User: Which surface of this bacterial ATP-binding protein does my nanobody cover?

Target: MKELTIDATIENIGKVTAFVDEQLEQLNCPLKAQMQIDIAIDELFGNIAHYAYNPETGPATVRVDVLQEPLSVVVTFIDNGIAYDPLAREDPNVALTAQEREIGGLGIYIVKKSMDEISYEYKDGQNILRIKKELLD

Starting nanobody: DVQLVESGGGLVQPGGSLRLSCAASESTLSNYVLAWYRQGPGEQRELVAVIKSDGTTGYADSVKGRFTISRDNAKNMVYLLMSNLRPEDTAVYYCNRFDYDPWGQGTQVTVSS

Predicted structure:
């Protein structure tokens, strides 16, 4: 288990991605799974940056855990902001244009589709969002 | 929907090089994670290279050091420069948005003496 605590800003997404990718490289993560996880980080950490402390800024913690049998990675996002469940969004209308999808309407849907498990809980003043991806494809 | 058209395939000798191109017909590509895939005879389609909107790239182990993905947002293009080609690189190559179901026709690359 390794953690990174960092200000939840759009500018810091790259640092979070680099932190997680370093762990994935040590696990010989397949390219597809790595890219799916990177996209999930972009969406989930981006949501924290936009909503958790708005209009202020605040920290988020990103935790990486490794499971065996099957080899899997669990990424946990923790913030102390306003309670906000990104999984509670309704599925988008599939007739939306690609541009509407790109400006954030489809981000969480793509994450839900690509991860093996995804969960949210609000506990002890913290938003806790967890994704799991099996690395054996 | 973004329509992507692949080109630049052909017959090449082992050790040779090819540059594949991918053009969007209508929409800007700048916001997308874009990828090249390939499918050999009787094989499943595999991810070969990926480029994120910020220019960050990733490659399958089988092509690292030999293939280079790039994008030109002004021309609405993505490219795959393939160097030191081997017979096992023979496949239909597809350009697409990463993890997006609709597929184009692809472009055939054949590496043979």
């Amino acid at each position: 288990m390794k953690e990174l605590t960092i200000d939840a800003t759009i500018e810091n997404i790259g640092k979070v991605t680099a932190f997680v990718d370093e762990q994935l490289e040590q696990l010989n993560c397949p390219l597809k799974a790595q890219m799916q996880i990177d996209i999930a980080i972009d969406e989930l950490f981006g949501n924290i940056a936009h909503y958790a402390y708005n209009p202020e800024t605040g920290p988020a913690t990103v935790r990486v855990d490794v499971l065996q049998e099957p080899l899997s990675v669990v990424v946990t996002f923790i913030d102390n902001g306003i309670a906000y469940d990104p999984l509670a969004r309704e599925d988008p209308n599939v007739a939306l244009t690609a541009q509407e999808r790109e400006i954030g309407g489809l981000g969480i849907y793509i994450v839900k589709k690509s991860m093996d498990e995804i969960s949210y809980e609000y506990k002890d003043g913290q938003n806790i969002l967890r994704i799991k991806k099996e690395l054996l494809d | 929907d973004v329509q992507l058209v692949e080109s630049g395939g052909g017959l090449v000798q082992p050790g040779g090089s090819l540059r594949l191109s991918c053009a969007a017909s209508e929409s800007t590509l700048s916001n997308y994670v874009l990828a090249w895939y390939r499918q050999g005879p009787g094989e499943q389609r595999e991810l070969v290279a990926v480029i994120k909107s910020d220019g960050t790239t990733g490659y399958a182990d089988s092509v690292k050091g030999r293939f280079t993905i790039s994008r030109d947002n002004a021309k609405n293009m993505v490219y795959l420069l393939m160097s030191n080609l081997r017979p096992e690189d023979t496949a239909v190559y597809y350009c697409n948005r990463f993890d997006y179901d609709p597929w184009g026709q692809g472009t055939q690359v054949t590496v043979s003496s």

Reply: It covers a largely helical patch. Binder L47, V50, K52 and F98 gather around target L31, K32, M35, Q36 and I39, while Y32 reaches target E102. All structures and binding effects here are calculated, not measured. Numbering is sequential along each chain, and each mutant is compared with the parent sequence, the best design so far.

User: What do N31D and D99N do to the nanobody?

Reply: Together they are predicted to be harmful. In CDR1, N31 has no lasting target contact, but in CDR3, D99 hydrogen-bonds to target Q36. The mutant has no reliable placement, and either charge change could be responsible.

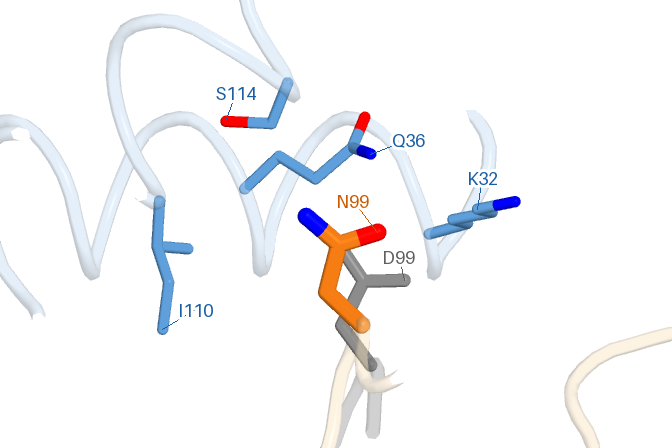
D99N near target K32, Q36, I110 and S114, with the old side chain gray, the new one orange and target residues blue. Dashes in these pictures mark polar contacts in a single prediction; the text follows the consensus of the predictions, so the two can differ.

User: How about V50W in CDR2?

Reply: It is expected to reduce affinity. V50 rests against target L31 and M35, whereas the tryptophan mutant finds no convincing binding position. The larger ring may not fit in this parent sequence.

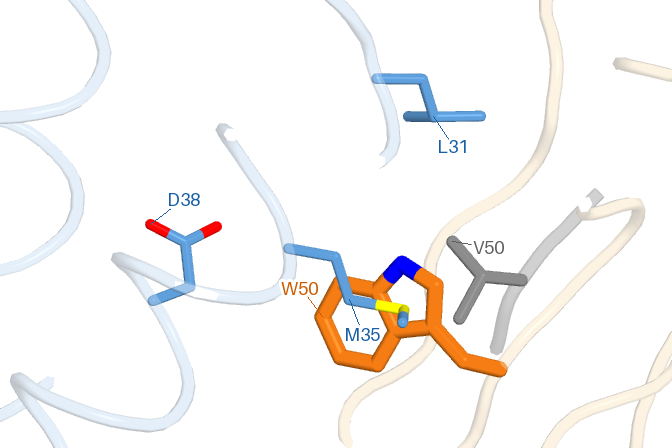
V50W beside target L31, M35 and D38.

User: And D99L?

Reply: This edit is predicted to be harmful. Leucine cannot make aspartate's hydrogen bond to target Q36, and the complex becomes uncertain. Since the mutant carrying the polar but neutral asparagine also falls behind, the negative charge may matter.

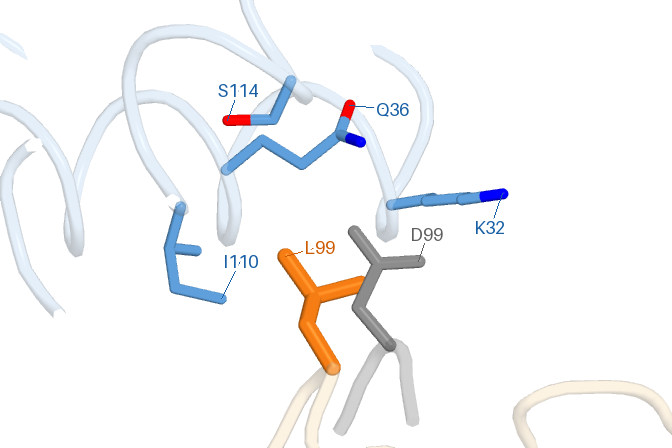
D99L with target K32, Q36, I110 and S114.

User: What about N31K with K52L?

Reply: The pair is expected to reduce affinity. N31 has no stable contact to lose, while K52 in CDR2 lies against target M35. Leucine could suit methionine, but without a dependable model of the complex, the contacts leave the result unexplained.

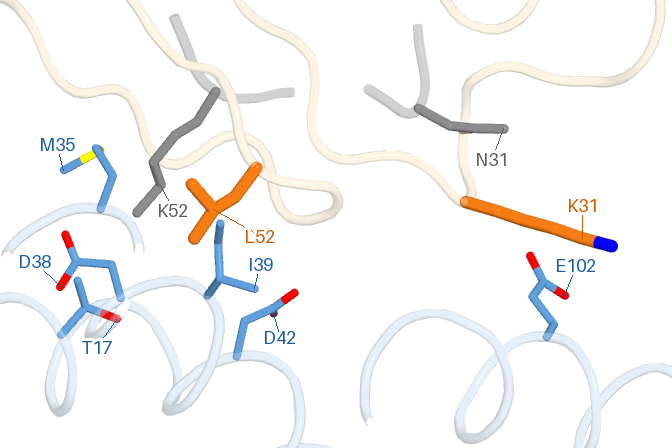
K52L and N31K with target T17, M35, D38, I39, D42 and E102.

User: What happens with G58F?

Reply: It is predicted to be helpful. The CDR2 glycine only grazes target L31, whereas phenylalanine lies against L31, Q34 and M35, probably burying more nonpolar surface. Binder Y32 also gains a hydrogen bond to target E102. G58F joins the parent sequence.

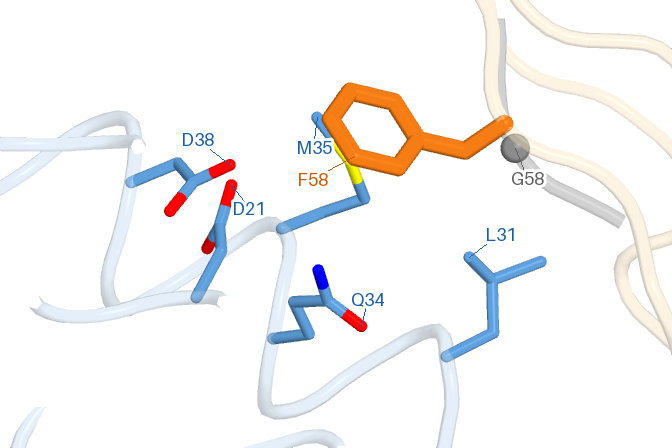
G58F among target D21, L31, Q34, M35 and D38.

User: How does V50W fare with F58 present?

Reply: It is expected to reduce affinity sharply. Valine's contacts with target L31 and M35 give way to an unsettled complex. F58 leans on those same residues, so crowding is possible, although tryptophan also fares poorly without it.

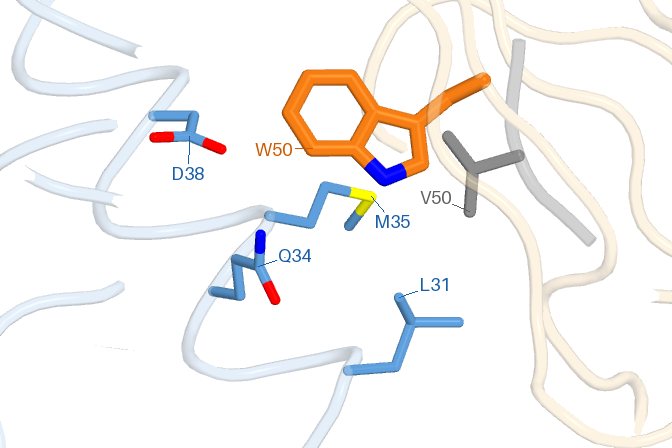
V50W with target L31, Q34, M35 and D38.

User: What of Y32L and V33Y in CDR1?

Reply: The prediction is that they are helpful. L32 gives up tyrosine's hydrogen bond to target E102 and just brushes it. Where V33 hardly reaches target M35, Y33 meets D38, I39 and D42 and hydrogen-bonds to D42. Binder K52 trades target M35 for a salt bridge with D38. The new tyrosine plausibly drives the gain, though neither edit is tested alone. Both carry forward.

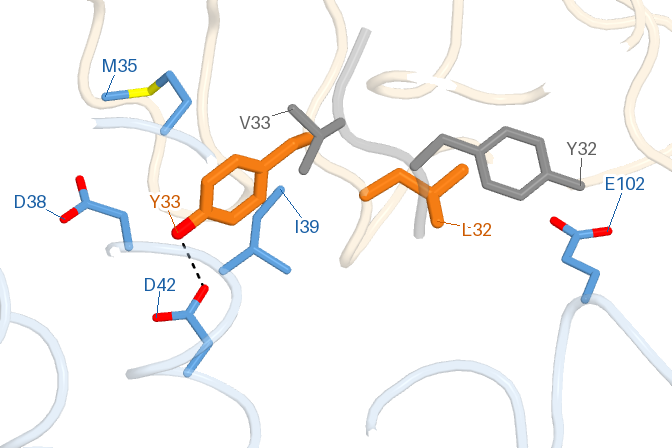
V33Y and Y32L near target M35, D38, I39, D42 and E102.

User: Suppose the edits are Y33T and D101A?

Reply: That mutant is expected to reduce affinity greatly. Threonine is probably too short to replace Y33 against target D38, I39 and D42, and alanine removes a CDR3 charge at the fringe of target K113. No trustworthy arrangement emerges, and the blame cannot be divided.

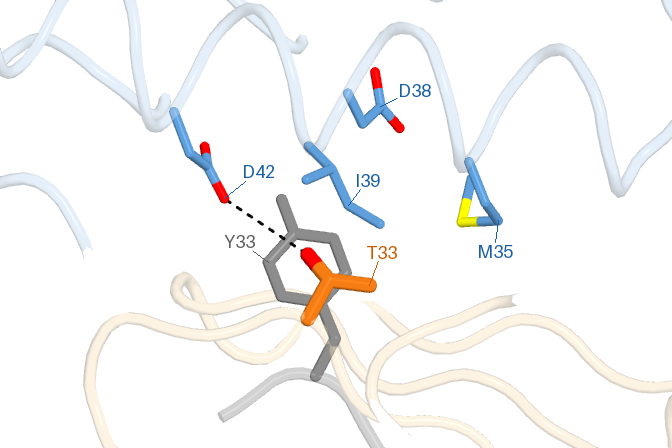
Y33T facing target M35, D38, I39 and D42.

User: And L29I together with V50W?

Reply: They are expected to enhance affinity greatly. Position 29 in CDR1 has no regular target contact before or after. V50 touches target M35, while W50 spans L31, Q34, M35 and D38, and the nanobody shifts. Binder L47 gains target M35, and K52 gains a salt bridge with target D21. Meanwhile, binder F58 leaves target L31 and M35, and F98 leaves target K32.

Tryptophan's value apparently depends on context: L29I, the edits at 32 and 33, or both may permit a position that accommodates its ring. L29I and V50W enter the parent sequence.

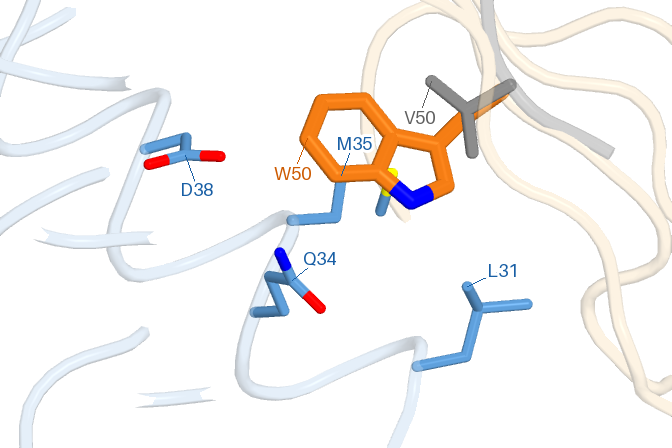
V50W against target L31, Q34, M35 and D38.

User: What do N31P and Y33N do?

Reply: They are predicted to be very harmful, and the binding position becomes unclear. Binder N31 now touches target I103, and proline may distort its loop. Asparagine can hydrogen-bond, but probably lacks tyrosine's reach to target D42 and its broad face for D38 and I39.

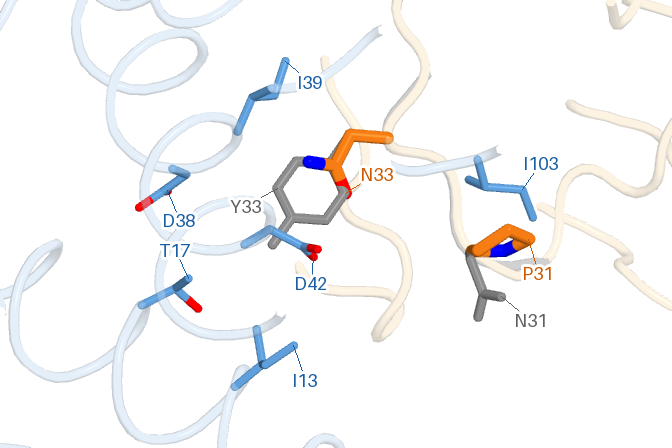
Y33N and N31P, overlaid on the earlier design's pose, with target I13, T17, D38, I39, D42 and I103.

User: How do F58Q and F98W compare?

Reply: A large reduction in affinity is expected. F58 sits against target D21 and Q34, while F98 in CDR3 nestles among target M35, Q36, I39, I110 and S114. The mutant cannot be placed with confidence. Glutamine removes an aromatic face and tryptophan may overfill its site, so either could be the cause.

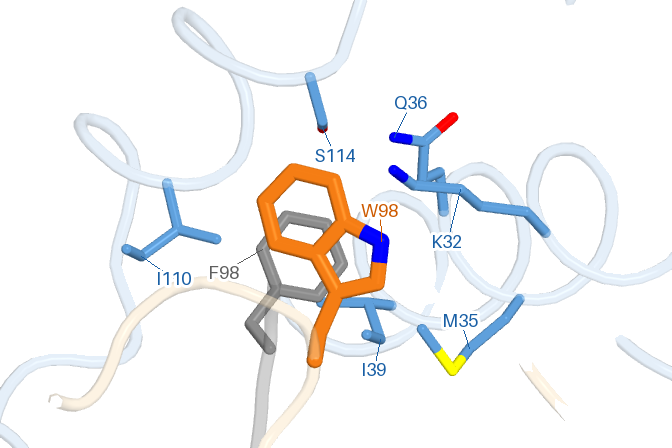
F98W among target K32, M35, Q36, I39, I110 and S114.

User: What about S30R and S53P?

Reply: This pair is predicted to be helpful. Neither CDR1 position 30 nor CDR2 position 53 holds a consistent target contact before or after, and binder Y33 loses its contact with target D38. The contacts do not explain the gain, though proline might stiffen its loop. The parent sequence takes both edits.

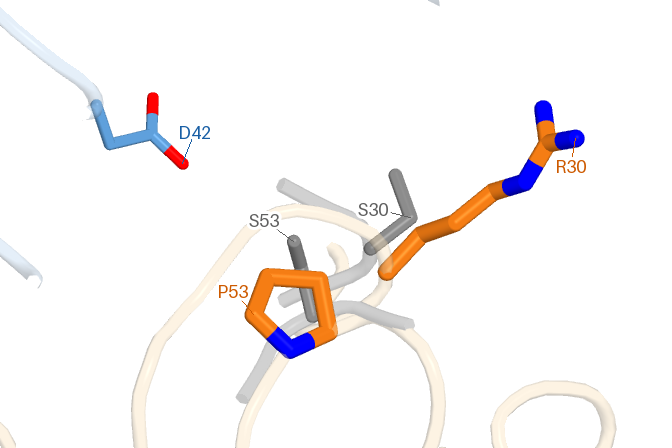
S53P and S30R shown with target D42.

User: And Y33D with D99Y?

Reply: The combination is predicted to be strongly harmful, leaving no credible docked position. Y33 touches target I39 and hydrogen-bonds to D42, which would probably repel an aspartate. D99 now forms a salt bridge with target K32, which tyrosine cannot make. Both losses may contribute.

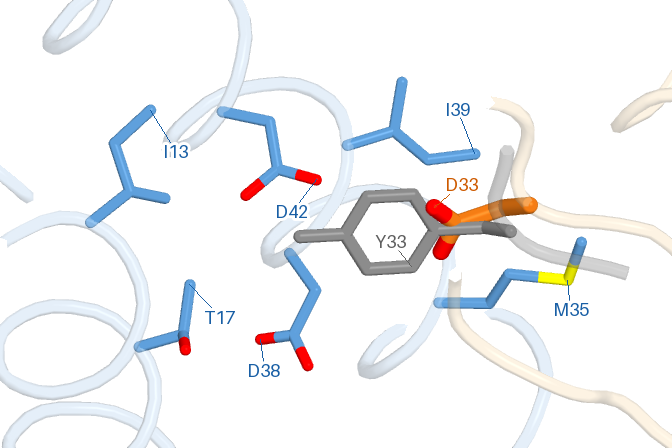
Y33D with target I13, T17, M35, D38, I39 and D42.

User: What follows from K52H and D54N in CDR2?

Reply: They are expected to reduce affinity substantially. K52 hydrogen-bonds to target T17 and forms salt bridges with D21 and D38. Histidine, shorter and mostly neutral, instead touches and hydrogen-bonds to target D42. D54 skims target G14, while N54 makes no lasting contact. The nanobody moves, separating its W50 and F58 from target Q34 and its Y100 from target I110. Losing lysine's charge is a likely, though unisolated, cause.

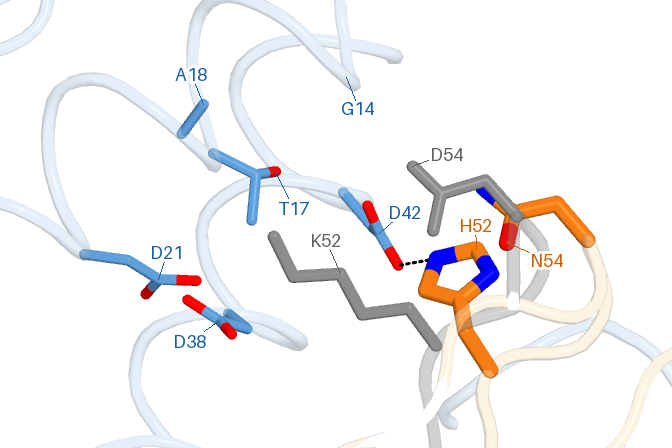
K52H and D54N near target G14, T17, A18, D21, D38 and D42.

User: How do F58L and Y100K fare?

Reply: They are predicted to be highly harmful, and the modelled complex is unreliable. Leucine replaces the flat ring against target D21 and Q34, while lysine puts a charge where CDR3's Y100 meets the nonpolar target I110. Either may spoil the fit.

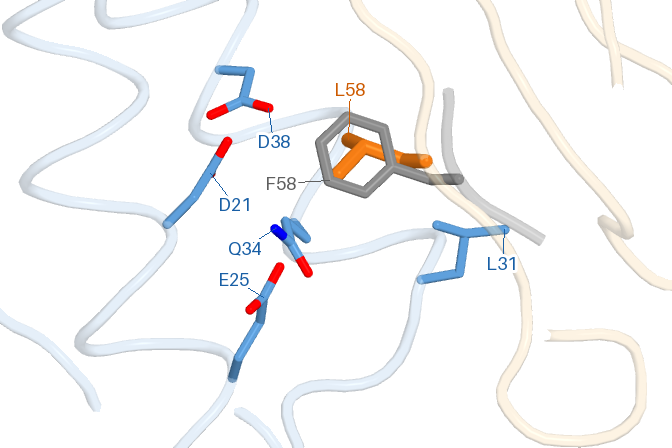
F58L with target D21, E25, L31, Q34 and D38.

User: Which design is best overall, and what does this target want?

Reply: The best carries L29I, S30R, Y32L, V33Y, V50W, S53P and G58F. Its modelled interface is confident, and it is expected to have much higher affinity than the starting nanobody.

Best design: DVQLVESGGGLVQPGGSLRLSCAASESTIRNLYLAWYRQGPGEQRELVAWIKPDGTTFYADSVKGRFTISRDNAKNMVYLLMSNLRPEDTAVYYCNRFDYDPWGQGTQVTVSS

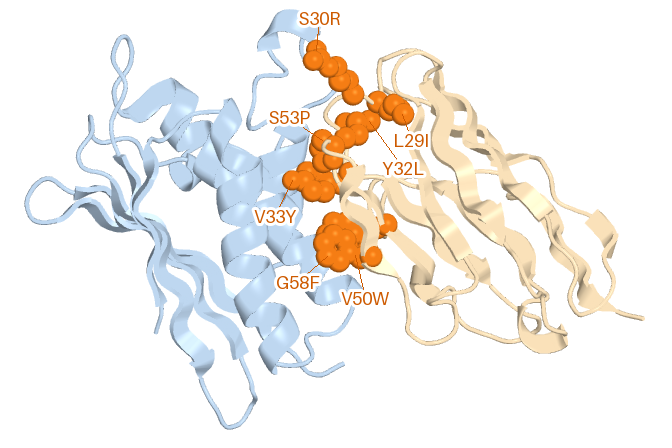
The whole final complex, with the target pale blue, the binder pale orange and side chains that differ from the start as orange spheres.

The predictions favor broad nonpolar cover over target L31 and M35, supplied by binder L47 and W50, with A35 also touching target M35. Tryptophan at 50 is favored only alongside I29, L32 and Y33. Aromatic rings extend the cover: binder F58 on target D21 and Q34, F98 on target I39 and I110, and Y100 on target I110.

Around these, the predictions favor complementary polar groups: tyrosine at 33 to hydrogen-bond with target D42, lysine at 52 for target T17, D21 and D38, and aspartate at 99 for target K32.

They disfavor short polar residues at 33, removing the charge at 52 or 99, losing the ring at 58 or 100, and enlarging 98. Most of these warnings come from paired edits, so each position's share remains uncertain.